Substitutions in a nanobody against a Flexistipes transporter

The site on this Flexistipes transporter posed a problem of mixed chemistry. It set leucines and tyrosines among polar side chains and exposed backbone, so a binder had to cover greasy surface without burying polar groups unpaired. All structures and binding effects described here were inferred by computation, and none was observed.

Target sequence: MPGEKSLEKLLRFMNPSLGENEFIFCSLSGSGLSEYSYLSPEAAVLEEEGISLVISKNKADEHNLKYDTVFKKITLNVHSGLDAVGLTAIVSGKLYKENIPANMTAGFFHDHIFVPAQRAEEAMEALSKIKSEDL

Starting nanobody: QVQLQESGGGLVQPGGSLRLSCAASGFTFSDYILRWYRQAPGEEREFVAFIAAGGSYTNYADSVKGRFTISRDNGKNTLYLQMNSLKPEDTAVYFCVAESINEGESWGQGTQVTVSS

Backbone model:
Amino acid sequence: MPGEKSLEKLLRFMNPSLGENEFIFCSLSGSGLSEYSYLSPEAAVLEEEGISLVISKNKADEHNLKYDTVFKKITLNVHSGLDAVGLTAIVSGKLYKENIPANMTAGFFHDHIFVPAQRAEEAMEALSKIKSEDL
Amino acid sequence: QVQLQESGGGLVQPGGSLRLSCAASGFTFSDYILRWYRQAPGEEREFVAFIAAGGSYTNYADSVKGRFTISRDNGKNTLYLQMNSLKPEDTAVYFCVAESINEGESWGQGTQVTVSS
Repeated sequence: MPGEKSLEKLLRFMNPSLGENEFIFCSLSGSGLSEYSYLSPEAAVLEEEGISLVISKNKADEHNLKYDTVFKKITLNVHSGLDAVGLTAIVSGKLYKENIPANMTAGFFHDHIFVPAQRAEEAMEALSKIKSEDL
Repeated sequence: QVQLQESGGGLVQPGGSLRLSCAASGFTFSDYILRWYRQAPGEEREFVAFIAAGGSYTNYADSVKGRFTISRDNGKNTLYLQMNSLKPEDTAVYFCVAESINEGESWGQGTQVTVSS
């Protein structure tokens, strides 16, 4: 089992942090982000059905958008040099074993995980328990 | 169950004005993003104006900025388009469009606007 030493380093320095802000996910019509700049999206993805947006709950409320589920963002401190086949798999697998929904988003520097707000502390605890045996 | 009915179209001279209305039913009006689109014969539908849910933000196509004003009256479940300084290029069928997040767009049947001498 090669790579346990480098993955051990990954786990040590992963250092997940839970953001304070709440977010919603939605789909809206339109061809691009500029139409929705007034919502200050945290993330955007163009899809065949429209544009998928991650919007802060505060912005959604300010502009009277109706939503169901509220999410919080967990950021993994590990830097992008990871390219990170191993880390993403471990993190996703741990949350899956705890039956916690997770939406992974890659930033240029960090990976981010959106989880239901009511499961956020539970998700942080699960990530804190990742051990070499989860590899 | 979203229902939209445009009215107020007609024939008008260049330089004139019209006010379009869109009566809405079957949904909570204030929760919806609202738009006007238009379509001239042989052309694709063209964005005209946008008003956010609740009414806090508006945006316009460059071709109509300064001449057209979108507004909504959430108490009457009605969207408006005030069209001033009309030009022959504004001749089109105008459509009211409503959207709640995750549900896609719902379209009215359209009202004809003709700008001609």

Residues are numbered sequentially along each chain, not by an antibody scheme. In the starting model, the binder's CDR3 lay along the target's strand and loop from Cys26 to Ser29. CDR2 met target Tyr38, His63 and Asn64, while CDR1 reached Asn64 and the helical Glu35 and Tyr36. This was the first running best.

With Gly104 to Pro and Glu105 to Leu in CDR3, predicted binding was stronger than in the running best. Leu105 rested on target Ser29 as the glutamate had, without its charge. Pro104, like the glycine, only grazed that serine, but may have stiffened the loop. Binder Glu99 traded its hydrogen bond with the Ser29 side chain for one with target Tyr36, and Glu103 bonded to Ser29 through its backbone. Both substitutions were carried forward, their separate effects unknown.

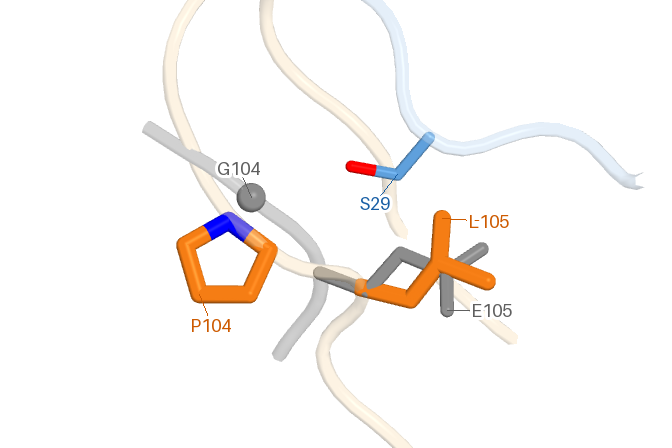
Gly104 to Pro and Glu105 to Leu near target Ser29, with old side chains gray, new ones orange and target residues blue. Dashes in these pictures mark polar contacts in a single prediction; the text follows the consensus of the predictions, so the two can differ.

Given Ser30 to Asp in CDR1 and Ile101 to Leu in CDR3, the binder was expected to bind far worse. The backbone of Ser30 had bonded to target Asn64, and Ile101 had sat against Cys26, Leu28 and Leu65. No reliable pose emerged, and the old contacts did not explain why such modest changes cost so much.

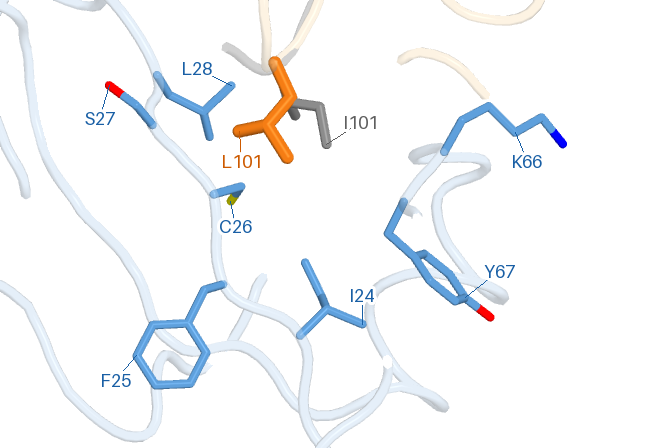
Ile101 to Leu, overlaid on the earlier pose, near target Cys26 and Leu28.

Introducing Ile33 to Tyr in CDR1 and Ser56 to Asn in CDR2 gave much looser predicted binding. Ile33 had lightly touched target Leu28, Tyr36, Tyr38 and Leu65, and Ser56 had hydrogen-bonded to His63. Either larger side chain might have crowded its neighbours, but the model could not place the binder with confidence.

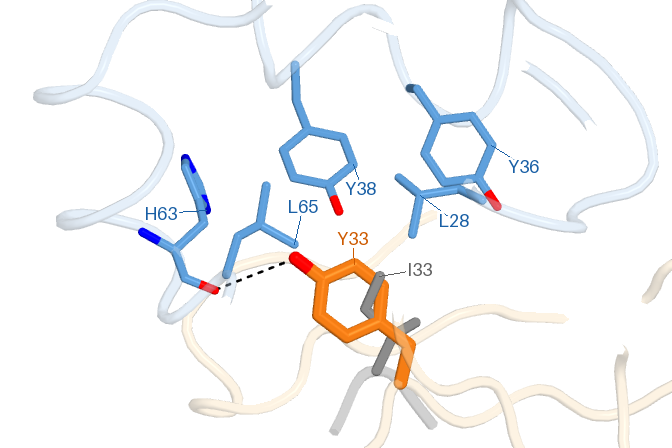
Ile33 to Tyr among target Leu28, Tyr36, Tyr38 and Leu65.

In the design with Ala53 to Glu in CDR2 and Ile101 to Leu, computed binding was far weaker, with no dependable pose. Ala53 had lain against target Asn64, where a long, charged side chain may have been hard to accommodate. The leucine's share in the loss could not be separated.

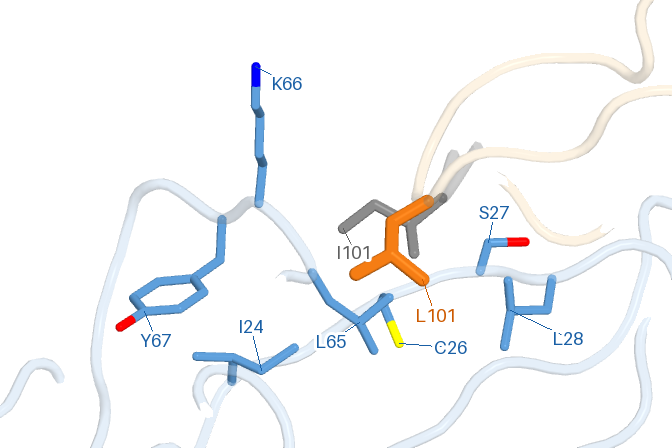
Ile101 to Leu beside target Cys26, Leu28 and Leu65.

With Phe50 to Leu and Gly54 to Thr in CDR2, plus Ile101 to Leu, the binder was predicted to bind better. Leu101 kept the isoleucine's contacts with target Cys26, Leu28 and Leu65, so leucine could fit there despite the earlier losses. Thr54 packed against His63, where glycine had no side chain to offer, and binder Asp31 formed a salt bridge with target Lys66. These gains apparently outweighed losing Phe50's contact with Tyr38, Ala53's packing on Asn64 and Ser56's bond to His63. This design became the running best.

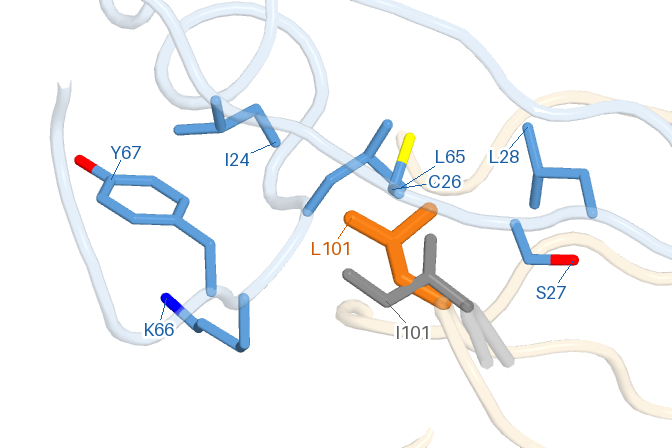
Ile101 to Leu with target Cys26, Leu28, Leu65 and Lys66.

Ala53 to Pro, Thr54 to Gly and Asn102 to Ser together loosened modelled binding sharply. Pro53 gained contact with target Asn64 and Leu65, but Gly54 only brushed His63, and binder Ala52 left Tyr38. In CDR3, Ser102 preserved the asparagine's hydrogen bonds to the target's Ser27 backbone while losing its packing on Cys26. The shorter side chains may have left too little surface covered.

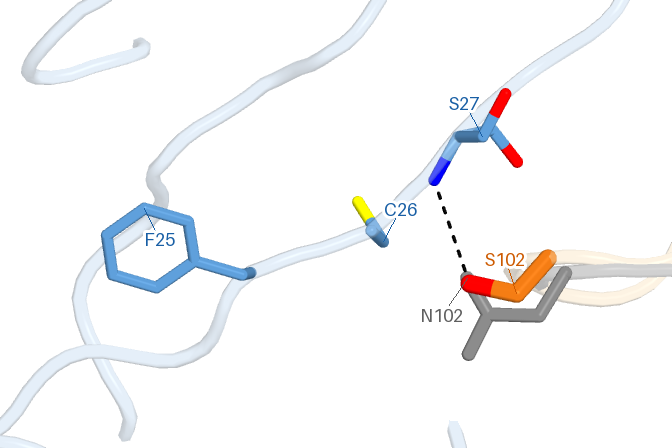
Asn102 to Ser beside target Phe25, Cys26 and Ser27.

In the design with Ser30 to Ile, Asp31 to Tyr and Leu50 to Ser, predicted binding was weaker than in the running best. Ile30 retained the backbone bond to target Asn64, and Ser50, like the leucine, scarcely reached Glu35. Tyr31 lay against Asn64 and Lys66 but could not form the aspartate's salt bridge. Bulky, less polar residues may have suited this polar loop poorly.

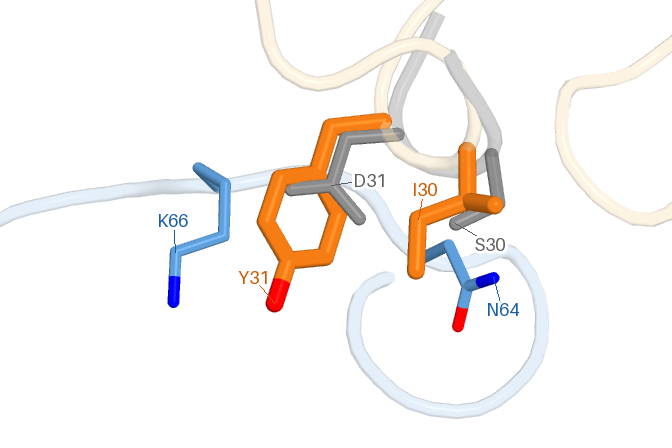
Ser30 to Ile and Asp31 to Tyr near target Asn64 and Lys66.

Given Asp31 to Trp, Ile33 to Val and Leu105 to Ile, the binder was expected to bind much worse. Tryptophan removed the charge that had paired with target Lys66, valine shortened a side chain that had touched Leu65, and isoleucine moved the branch point of the residue covering Ser29. No trustworthy pose remained to show which mattered.

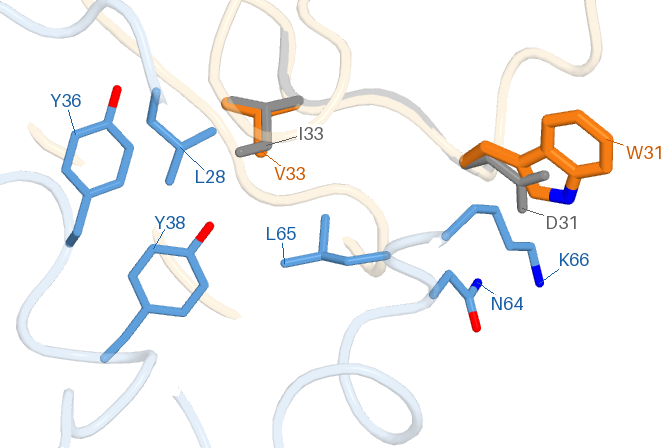
Asp31 to Trp and Ile33 to Val, overlaid on the earlier pose, near target Leu28, Leu65 and Lys66.

Introducing Leu50 to Arg and Leu101 to Arg produced far looser computed binding and no settled pose. Arg50 might in principle have paired with target Glu35. Arg101, however, brought a positive charge to the nonpolar patch of Cys26, Leu28 and Leu65, close to Lys66, which was a plausible cause.

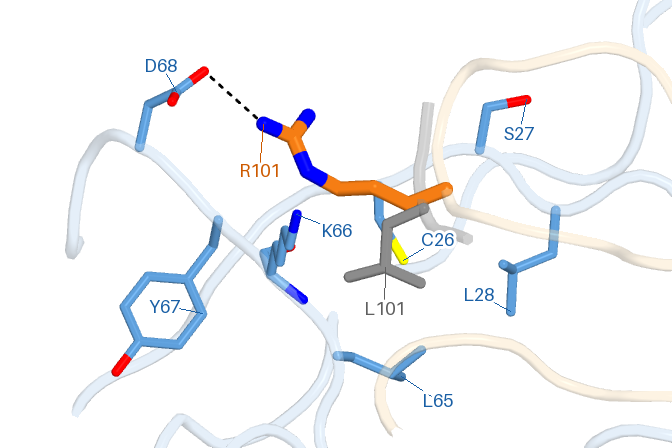
Leu101 to Arg near target Cys26, Leu28, Leu65 and Lys66.

With Glu99 to Tyr, Leu101 to Pro and Leu105 to Pro, all in CDR3, predicted binding was much weaker. The prolines kept the leucines' partners, and Tyr99 still touched target Leu28 and bonded to Tyr36. However, the glutamate's bond to the Ser29 backbone disappeared, though binder Arg35 gained one there, and the salt bridge to target Lys66 broke. The extra prolines may also have strained the loop.

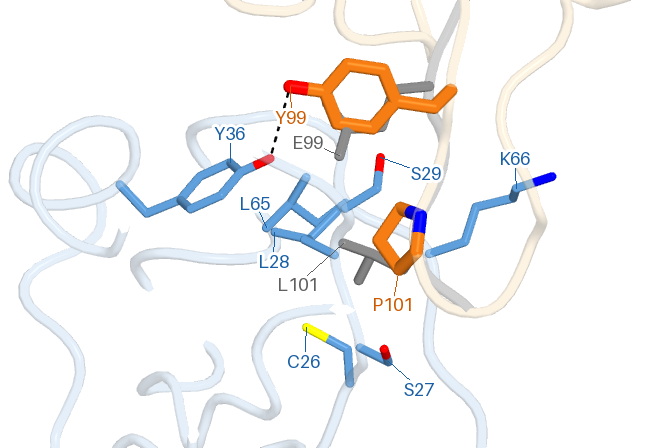
Glu99 to Tyr and Leu101 to Pro near target Cys26, Leu28, Ser29 and Tyr36.

Given Tyr57 to Gln in CDR2 and Glu99 to Asp, the binder was predicted to bind far worse, and its placement became uncertain. Glutamine removed the aromatic ring that had rested on target Tyr38. Aspartate kept the charge of Glu99 but had less reach for spanning Leu28, the Ser29 backbone and Tyr36.

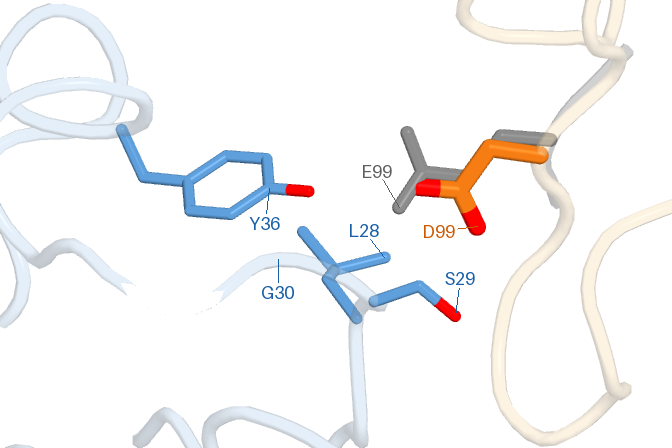
Glu99 to Asp among target Leu28, Ser29, Gly30 and Tyr36.

Ser30 to Asp, Asp31 to Ser and Leu34 to Met, all in CDR1, gave tighter modelled binding. Asp30 kept its backbone bond to target Asn64 and added a side-chain bond, so the earlier loss with this aspartate had evidently depended on context. Ser31 still touched Lys66 without a salt bridge, showing that the charge pair was dispensable here. Met34, like the leucine, made no lasting target contact, and binder Ser56 regained its bond to His63. All three were carried into the new running best.

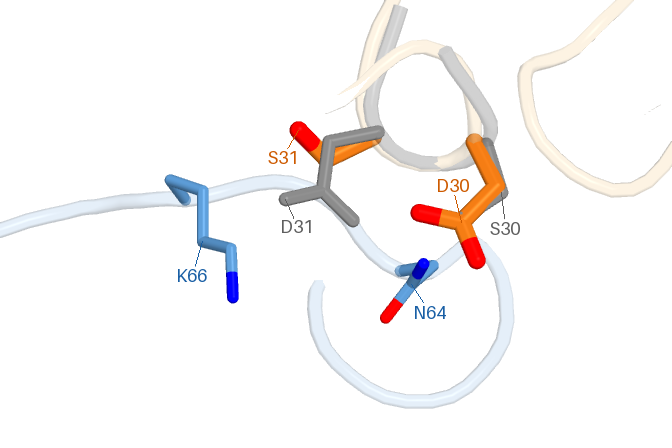
Ser30 to Asp and Asp31 to Ser beside target Asn64 and Lys66.

In the design with Glu99 to Asp, Leu101 to Ile and Leu105 to Glu, computed binding was far weaker. Ile101 kept the same partners, Glu105 bonded to target Ser29, and binder Ile33 gained packing on Leu28 and Tyr36. Asp99 still hydrogen-bonded to Ser29 and Tyr36 but no longer packed on Leu28 or Tyr36. That lost cover may have mattered, although the other substitutions also undid parts of earlier improvements.

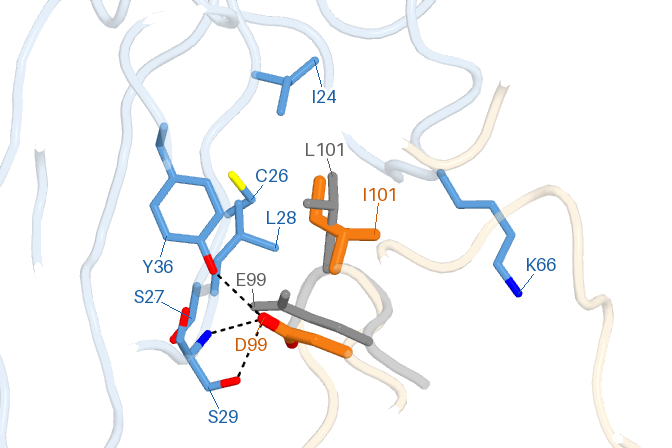
Glu99 to Asp and Leu101 to Ile near target Cys26, Leu28, Ser29 and Tyr36.

With Ile33 to Val, Tyr57 to Leu and Asn102 to Leu, the binder was expected to bind much worse, and no convincing pose was found. Valine shortened a lightly touching side chain, Leu57 offered target Tyr38 no ring, and Leu102 lacked the amide that had bonded to the Ser27 backbone. Any of these could have contributed.

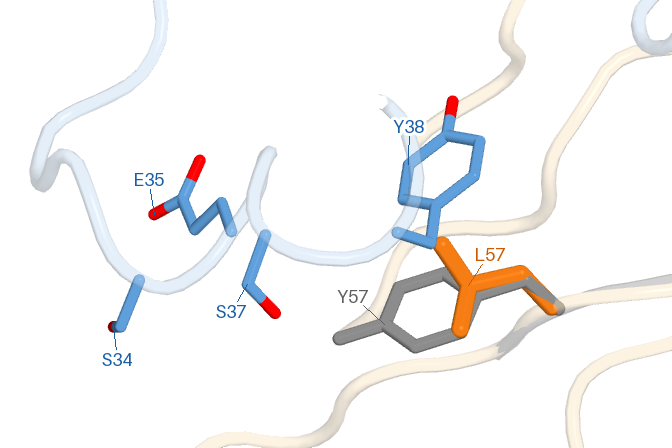
Tyr57 to Leu, overlaid on the earlier pose, near target Glu35 and Tyr38.

Introducing Leu50 to Pro, Glu99 to Asp and Leu105 to Asp led to far looser predicted binding. Pro50 packed on target Glu35, and Asp105 replaced the leucine's packing on Ser29 with a hydrogen bond. Asp99 kept contact with Leu28 and its bond to Tyr36, but lost its packing on that ring and its bond to the Ser29 backbone. New contacts from binder Ser31 and Ile33 did not compensate, and proline may have disturbed the strand carrying position 50.

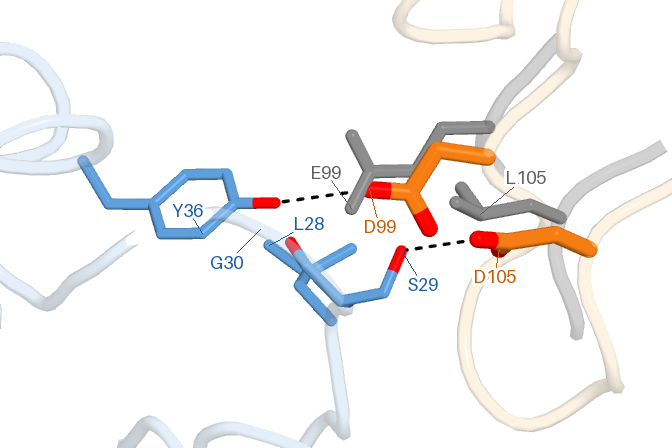
Glu99 to Asp and Leu105 to Asp near target Leu28, Ser29 and Tyr36.

The best design overall was the one that added Asp30, Ser31 and Met34 to the retained Leu50, Thr54, Leu101, Pro104 and Leu105. It had a confidently modelled interface and was predicted to bind far better than the starting nanobody.

Final nanobody: QVQLQESGGGLVQPGGSLRLSCAASGFTFDSYIMRWYRQAPGEEREFVALIAATGSYTNYADSVKGRFTISRDNGKNTLYLQMNSLKPEDTAVYFCVAESLNEPLSWGQGTQVTVSS

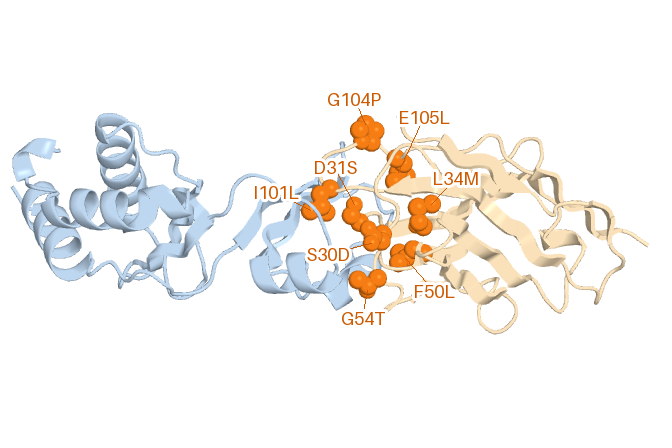
The final complex, with the target pale blue, the binder pale orange and side chains that differ from the start as orange spheres.

Because substitutions always came in groups, the preferences at single positions remained inferences. In CDR3, the predictions favored a branched hydrocarbon at 101 against target Cys26, Leu28 and Leu65, and Asn102 to bond with the Ser27 backbone while covering Cys26. They also favored the full length of Glu99 between Leu28, Ser29 and Tyr36, and Pro104 with a nonpolar Leu105 by Ser29.

Elsewhere, the predictions favored small polar residues along the target's His63 to Lys66 stretch: Asp30, Ser31, Thr54 and Ser56. Binder Ala52 and the aromatic Tyr57 covered target Tyr38, while Arg35, never varied, held Glu35 and Tyr36. The changes to avoid were bulk at binder positions 30 and 31, charge at 101, acids at 105, and replacement of Ile33, Ala53, Tyr57, Glu99 or Asn102, all of which appeared only in designs predicted to bind worse than the running best.